A lysine projecting from one of the target's helices marked this site, its positive charge flanked by acidic side chains of the starting antibody Fv. The target was a multi-sensor hybrid histidine kinase from an unclassified Pseudoalteromonas, possibly a single domain of it.

Target sequence: MIDTSVIEQLKYDVGDSTAIELISVFVDESKKLVAQMLFSTDAAEIELCAHSLKSSGYSFGATRLAQTCQLIEQQVKVNGLNTEVVTLLKLADAQSKKTFEHMRELTQNH

Starting Fv: VH: QVQLQQSGPRLVRPSQTLSLTCAISGDSVTNSDYAWSWIRQSPSRGLEWLGRTFYAAGWYNDYAVSVKSRITVNPDTSRNQFTLQLNSVTPEDTALYYCARGDLVTLAFDIWGQGTLVTVSS VL: QSALTQPASVSGSPGQSITISCTGTSSDSVDLYDVSWYQQHPDKAPKVLLYEASKRASGVSSRFSGSKSGNTASLTISGLQAEDQADYHCSSDGSDNIVVFGGGTKLTVL

This is the structural model for those sequences.
């Protein structure tokens, strides 16, 4: 679920302590976006959440979550909210839970 | 019981296209819990994941970097199967080819085909 | 280059415990939280034993257990039996590829 080379590059670029803080912010903000995306009935809101998660997910190495959010963004833009988009939302939710647990472990073992 | 049955030719000449088929029984290629993968095995490289297709509000593919320019994995919903096409093969593509069902979240392959040994030789 | 390293072979006596390691390289971007383990008998397809590092697949004996620590995942087989003689493969989520496999380990039961 996580590209650890992105995390190691982040630690190299900004230092371990700062990288841990940035990862913690990413987890906290991304949890809010996932919750908002899952419970929204507004296609435009879902598209915006998915777009934000895609961009920040790639930046922090959450590549599987980011890839799924790219699919959500593409599908909801074309078709709006439908049962097929709900299937993608379920996948993103499961991936996000694994991703966030792994990232919290990284921030605890500094 | 979910089963995967492979078919396709066992000998392919260099520069030709390797084509294999994997037929699914006991499940649907459109089951959104799973992706449908091709994996090969050789003495020199061991197990190597090649690519997958899956249905999640449309059809999607992921391919291994090493073969991305040459591979296509296609579903066939009417026959409940999926195929591998690997273009421009060389002797380096000689391997035992498996199809496998993989969980989209855990990434574990819980159902495998029987394997097809494909030789690329002139 | 291989992203996951396994010993080429291990051996043990009936009734003993053995452990097979699966180590990511320091430059590799693999996610050891998604490690799966497969058993492969000669001329047969692999069979999943464990997923998500430590969870047993349906019908798999509790003699098979998994753990991870640092950059290494481990498969432990307790109460070793003759039928455990097989090849064992680990796999994980890779950064560029969805799945990356280790080189495999041949277990010999003496």
């Amino acid at each position: 679920m996580i590209d650890t080379s992105v995390i190691e590059q982040l630690k190299y670029d900004v230092g371990d302590s700062t990288a841990i803080e940035l990862i913690s912010v990413f987890v906290d903000e991304s949890k809010k976006l996932v919750a908002q995306m899952l419970f929204s009935t507004d296609a435009a809101e879902i598209e915006l959440c998915a777009h934000s998660l895609k961009s920040s997910g790639y930046s922090f190495g959450a590549t599987r979550l980011a890839q799924t959010c790219q699919l959500i963004e593409q599908q909801v833009k074309v078709n709006g909210l439908n049962t097929e988009v709900v299937t993608l939302l379920k996948l993103a939710d499961a991936q996000s839970k694994k991703t966030f647990e792994h990232m919290r472990e990284l921030t605890q073992n500094h | 019981q979910v089963q995967l049955q492979q078919s396709g030719p066992r000998l392919v000449r260099p520069s030709q296209t390797l084509s294999l088929t994997c037929a699914i029984s006991g499940d649907s290629v459109t089951n959104s819990d799973y992706a449908w993968s091709w994996i090969r095995q050789s003495p020199s490289r061991g197990l190597e994941w090649l690519g997958r297709t899956f249905y999640a509000a449309g059809w999607y593919n992921d391919y291994a970097v090493s073969v991305k320019s040459r591979i296509t994995v296609n579903p066939d919903t009417s026959r409940n199967q999926f195929t591998l096409q690997l273009n421009s093969v060389t002797p380096e593509d000689t391997a035992l080819y498996y199809c496998a069902r993989g969980d989209l979240v855990t990434l574990a392959f819980d159902i495998w085909g029987q394997g097809t040994l494909v030789t690329v030789s002139s | 280059q291989s992203a996951l390293t396994q010993p080429a072979s291990v051996s043990g006596s009936p009734g003993q415990s053995i452990t097979i390691s699966c180590t990511g390289t320091s430059s590799d971007s693999v996610d050891l939280y998604d490690v799966s383990w497969y058993q492969q008998h000669p001329d047969k397809a692999p069979k999943v034993l464990l997923y998500e590092a430590s969870k047993r697949a349906s019908g798999v004996s509790s003699r098979f257990s998994g753990s991870k620590s640092g950059n290494t995942a481990s498969l432990t087989i307790s109460g070793l039996q003759a039928e455990d003689q097989a090849d064992y493969h680990c796999s994980s989520d890779g950064s560029d590829n969805i799945v990356v496999f280790g080189g495999g380990t041949k277990l010999t039961v003496l």

That lysine was K98. Binder residues carry the label VH or VL, all others are the target's, and numbering runs sequentially along each chain, not by an antibody scheme. Nothing was measured at the bench: structures and outcomes alike were computed. Each trial was compared with the reference, the best design up to that point.

## Trial 1: Substitutions in both chains

This trial combined VH F54I, VH Y60T, VL D34Q and VL G94Y. VH F54 had no consistent contact, while VH Y60 rested against L71 and hydrogen-bonded to Q75. VL D34 formed a salt bridge with K98 and bonded to the M1 backbone, and the VL G94 backbone bonded to R64.

The predicted effect on binding, judged against the reference, was a large reduction. The variant could not be placed reliably on the target. Losing the charge opposite K98 may have contributed, but no mutation was isolated.

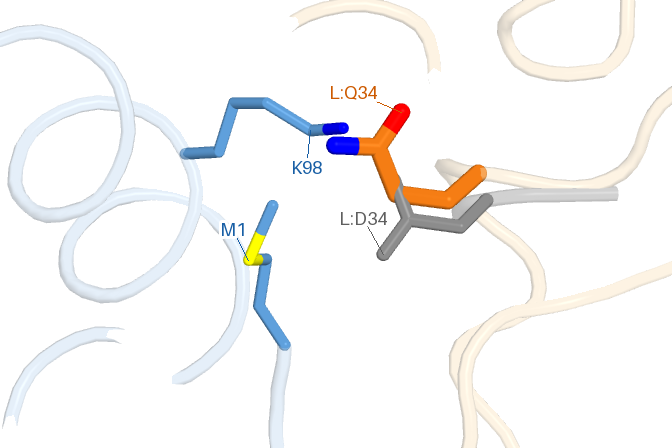
VL D34Q near target M1 and K98, overlaid on the earlier pose, with the old side chain gray, the new one orange and target residues blue. In every panel, a dashed line is a polar contact in that particular model; the discussion ignores those that don't recur across predictions.

## Trial 2: VL I98L

VL I98L moved the branch point of a side chain that only grazed R64. The variant was predicted to keep its affinity, and the reference stayed. Leucine did settle against R64, but that contact apparently added little.

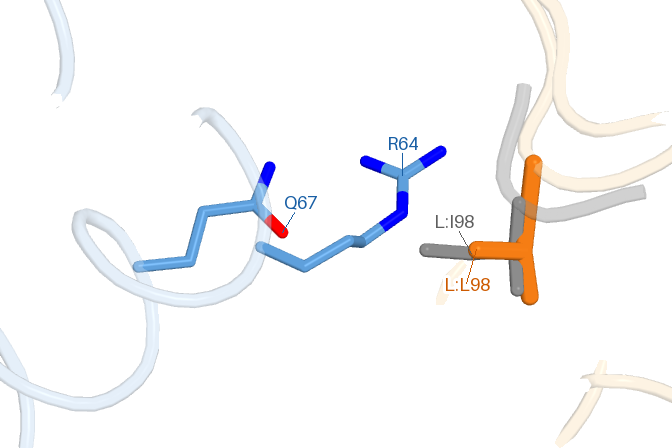
VL I98L with target R64 and Q67.

## Trial 3: VL D31S

VL D31S replaced an aspartate that hydrogen-bonded to H102 and to the backbone of M1 and I2. Following this mutation, the modelled complex showed essentially unchanged binding, and serine was not adopted.

Serine merely brushed H102. Elsewhere, VL E52 stopped packing against K98, and VL D93 and VL N97 lost contacts with R64. These interactions seemed dispensable, perhaps because exposed polar groups can bond to water about as well as to a partner.

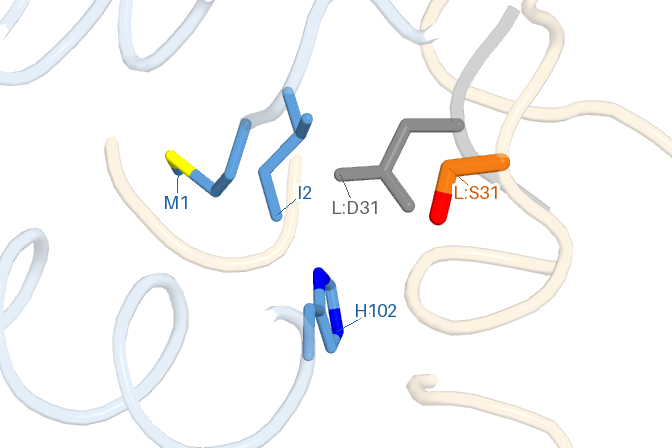
VL D31S with target M1, I2 and H102.

## Trial 4: CDR-H2, CDR-L1 and CDR-L3

VH A56S came with VL V30H, VL D93F and VL S95N. VH A56 lay against L88, while VL V30 and VL S95 skimmed T4 and D3, respectively. VL D93 bonded to the M1 backbone and sat against R64 in a salt bridge.

For this variant, predicted affinity declined sharply, and no dependable pose emerged. Phenylalanine could make neither the aspartate's hydrogen bond nor its salt bridge, a plausible cause, although the other mutations could have shared the blame.

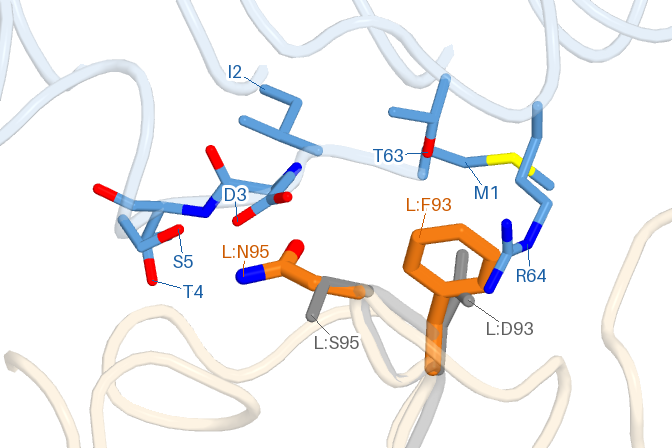
VL D93F and VL S95N overlaid on the earlier pose, with target M1 through S5, T63 and R64.

## Trial 5: Aromatic exchanges and a proline

The mutations were VH S32Y, VH Y55W, VH Y60L and VL D34P. VH S32 lightly touched T87, VH Y55 hydrogen-bonded to E84, VH Y60 met L71 and Q75, and VL D34 engaged M1 and K98.

With these changes, the Fv was expected to bind far more weakly, and its position on the target was uncertain. Larger rings may have crowded the interface, or proline may have distorted CDR-L1 while removing a salt bridge. The trial could not separate these possibilities.

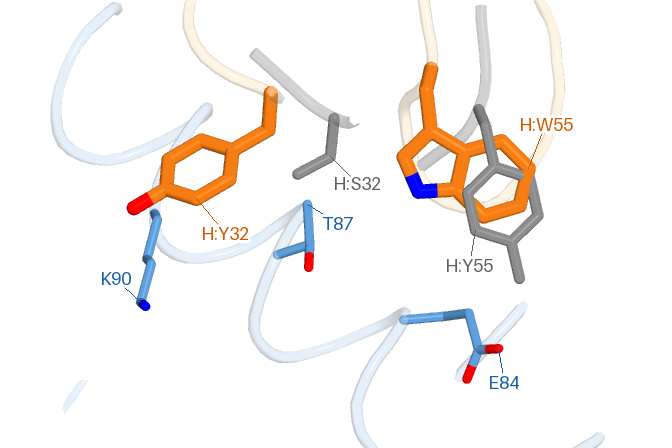
VH S32Y and VH Y55W with target E84, T87 and K90.

## Trial 6: VH Y60R

VH Y60R exchanged the tyrosine that contacted L71 and Q75 for a long, positively charged side chain. The prediction placed it far above the reference, and it became the new reference.

Arginine still lay against L71, as its hydrocarbon stem allows, but made no hydrogen bond to Q75. VH A56 and VH A57 left L88, the VH A57 backbone lost its bond to Q75, and VL D31 gained packing against H102. These changes, mostly losses, did not explain the improvement.

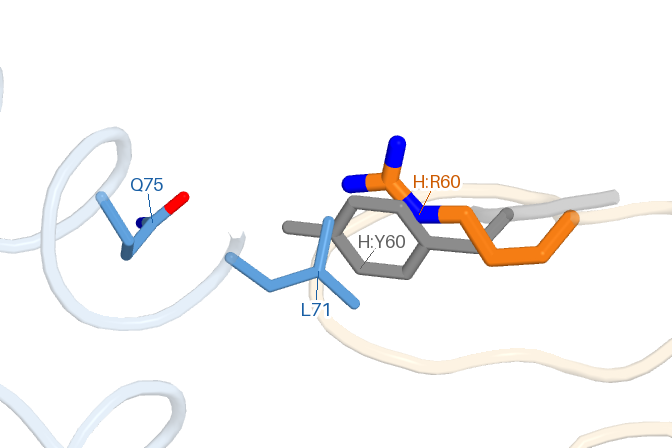
VH Y60R with target L71 and Q75.

## Trial 7: VH T106N

VH T106N altered a CDR-H3 residue in glancing contact with K98. Its computed effect on binding was neutral, so the reference was retained. Asparagine remained just as peripheral, and the neighboring VH V105 lost its backbone hydrogen bond to K98, suggesting that this bond contributed little.

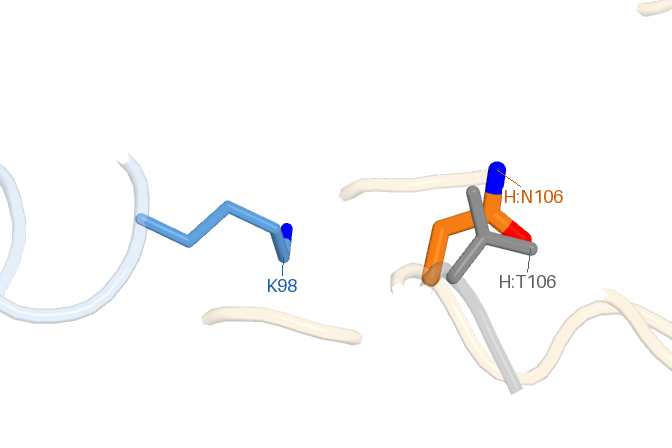
VH T106N with target K98.

## Trial 8: VH A57H

VH A57H put a ring in place of a small alanine nestled against Q75 and E84. The variant was predicted to lose much of its affinity. No reliable pose was available to show new contacts, but the simplest inference was that histidine needed more room than this surface offered.

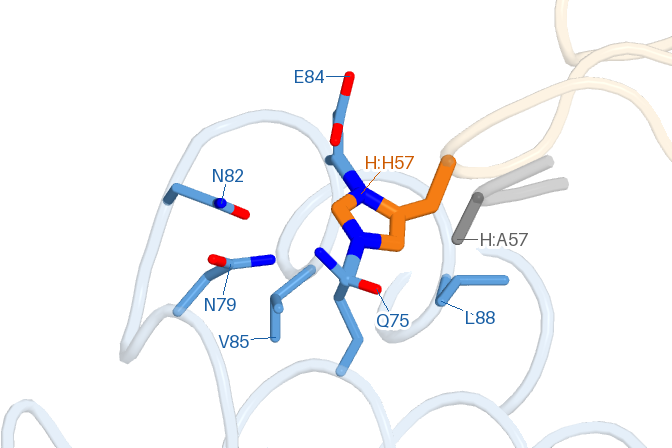
VH A57H with target residues including Q75, E84 and L88.

## Trial 9: VL Y33E

VL Y33E replaced a tyrosine that, in the current reference, lay across K98, E101, H102 and E105 and hydrogen-bonded to E101. Following the mutation, the modelled complex showed severely impaired binding.

Glutamate still packed against H102 but brought its negative charge close to E101. The salt bridge from VL K68 to E105 disappeared, as did VL E52 packing and the VH V105 backbone bond at K98. Charge repulsion probably compounded the loss of the ring's contacts.

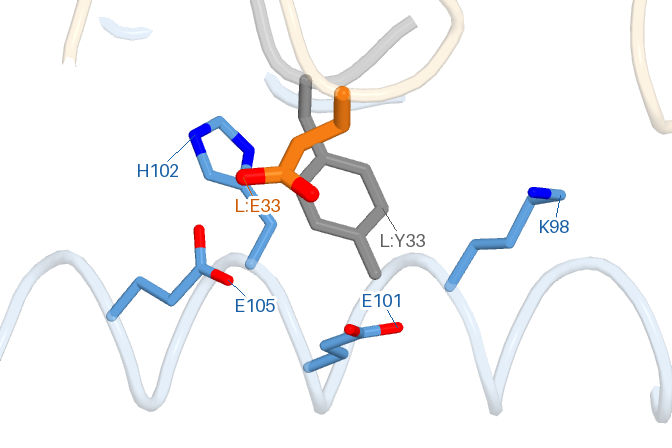
VL Y33E with target K98, E101, H102 and E105.

## Trial 10: VL I98L in a different background

VL I98L was tried again, now with VH R60 present and the isoleucine still scarcely reaching R64. Predicted affinity held steady, and the reference was unchanged. Leucine again made fuller contact with R64, suggesting that extra nonpolar packing against this charged residue was worth little.

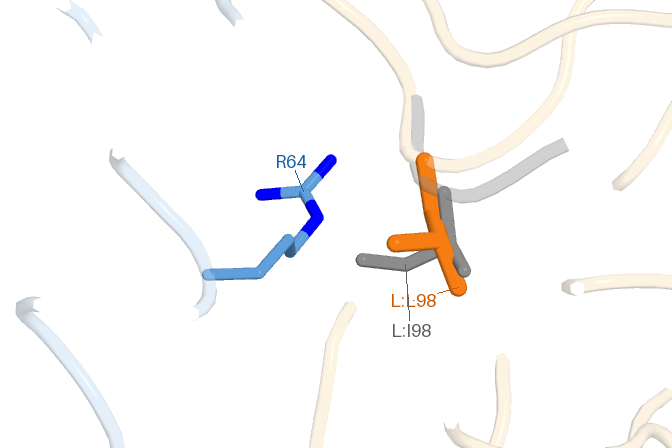
VL I98L with target R64.

## Trial 11: Asparagines and leucines

This trial joined VH S32N, VH T106N, VL Y33L and VL I98L. VH S32, VH T106 and VL I98 had marginal contacts with T87, K98 and R64, respectively, whereas VL Y33 covered the patch from K98 to E105.

The Fv was predicted to bind more strongly, and all four mutations passed into the reference.

The pose shifted. VH N32 packed against T87, while VH N106 and VL L98 stayed marginal. VL L33 only brushed I2, T4 and H102, but its neighbor VL L32 now packed against I2 and T4. VL D31 traded its earlier H102 contacts for a bond from its own backbone, and VH V105 lost its bond to K98. Replacing the tyrosine without adding charge may have let CDR-L1 reseat, but the gain belonged to the combination.

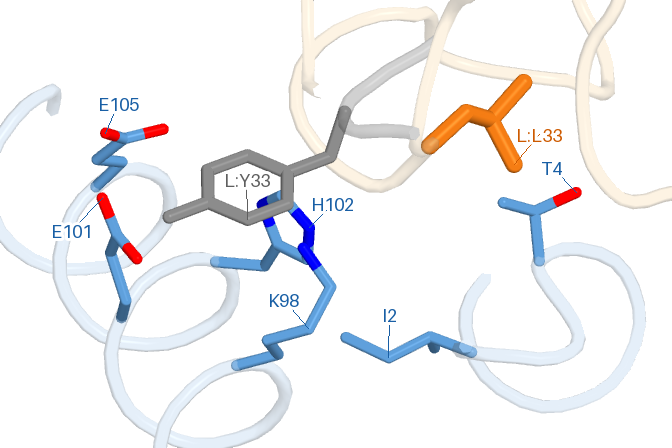
VL Y33L with target I2, T4, K98, E101, H102 and E105.

## Trial 12: VL D93I

VL D93I put a branched hydrocarbon in place of the aspartate, whose contact was now a hydrogen bond to the M1 backbone. The computation ranked it far below the reference.

Isoleucine found no stable contact, and the pose moved. VL L32 left I2 and T4, VL D31 switched from H102 to the backbone of M1 and I2, and VL S29 met S5. The carboxylate had probably anchored the start of the target chain, which a nonpolar side chain could not do.

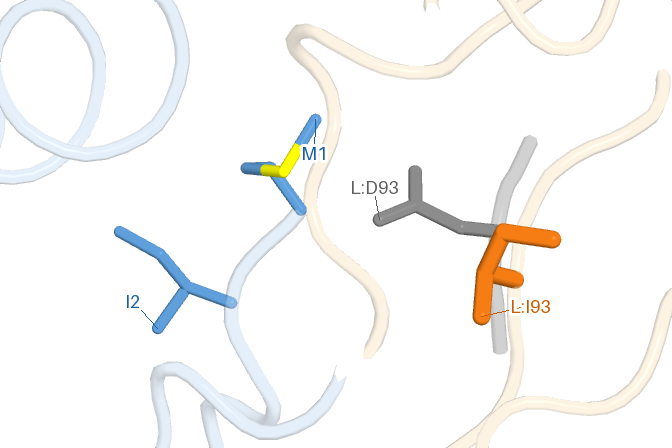
VL D93I with target M1 and I2.

## Trial 13: CDR-H3, CDR-L1 and CDR-L3

VH N106P was combined with VL L33E, VL G94T and VL S95E. VH N106 grazed K98, and VL L33 grazed I2, T4 and H102. VL G94 had no persistent contact, while VL S95 hydrogen-bonded to D3.

The predicted effect on binding was a steep reduction, with no trustworthy pose. VL E95 may have repelled D3, and VL E33 repeated a charge disfavored in trial 9. Adding proline or removing glycine could also have strained the loops, so the cause remained unresolved.

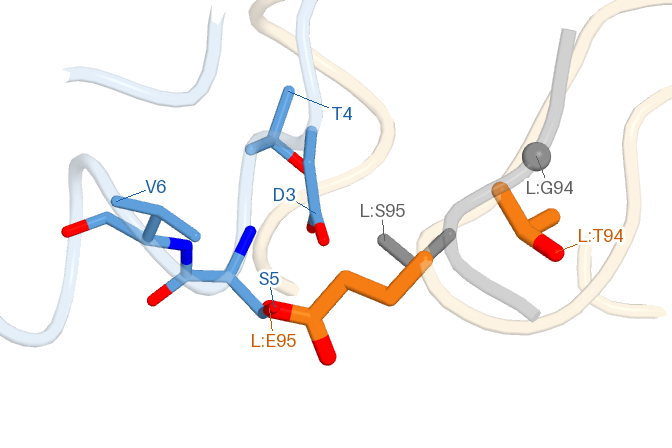
VL S95E and VL G94T overlaid on the earlier pose, with target D3, T4, S5 and V6.

## Trial 14: VL D93E

VL D93E lengthened the acidic side chain bonded to the M1 backbone. The variant kept its predicted affinity and did not replace the reference.

Glutamate preserved that bond and formed a salt bridge with R64. VL L33 gained packing against H102, but VL D31 lost its bond there and VL L32 left I2 and T4. Set beside the isoleucine result, this suggested that the carboxylate mattered more than its exact reach.

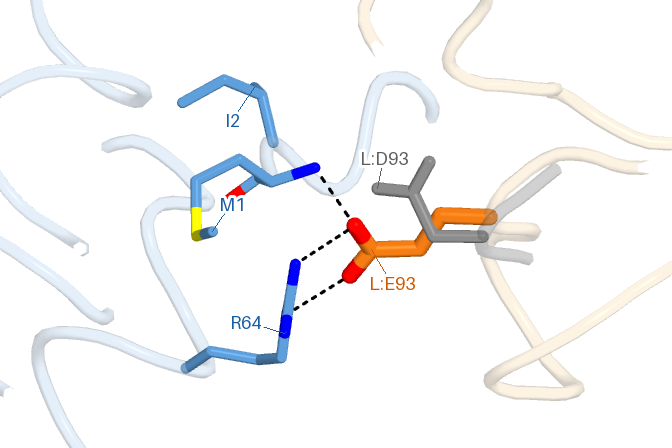
VL D93E with target M1, I2 and R64.

## The design and its lessons

The best design came from trial 11 and was predicted to bind far better than the start. It carried VH S32N, VH Y60R, VH T106N, VL Y33L and VL I98L.

Final Fv: VH: QVQLQQSGPRLVRPSQTLSLTCAISGDSVTNNDYAWSWIRQSPSRGLEWLGRTFYAAGWRNDYAVSVKSRITVNPDTSRNQFTLQLNSVTPEDTALYYCARGDLVNLAFDIWGQGTLVTVSS VL: QSALTQPASVSGSPGQSITISCTGTSSDSVDLLDVSWYQQHPDKAPKVLLYEASKRASGVSSRFSGSKSGNTASLTISGLQAEDQADYHCSSDGSDNLVVFGGGTKLTVL

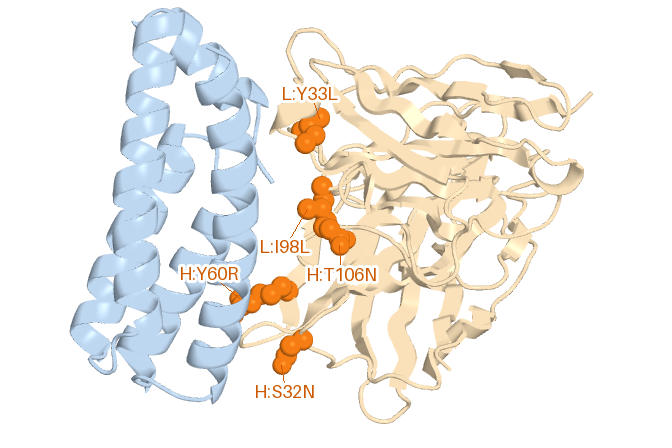
The final complex, with the target pale blue, the binder pale orange and side chains that differ from the start as orange spheres.

In its confidently modelled interface, K98 formed salt bridges with VL D34 and VL E52 and lay against VH V105. VL L32 packed among I2, T4, I7, H102 and L106. Hydrogen bonds linked VL D31, VL D34 and VL K68 to H102, VL D28 to T4, VL S95 to D3, and VH Y55 to E84. Most of these positions were never tested alone.

The predictions favored arginine over tyrosine at VH 60 beside L71, a small side chain at VH 57 against Q75, and an acid of either length at VL 93 for the M1 backbone. They supported leucine at VL 33 and asparagine at VH 32 only as part of a combination and, more tentatively, keeping the acids around K98. They disfavored bulk at VH 57, a hydrophobic replacement at VL 93, and negative charge at VL 33 near the target's E101.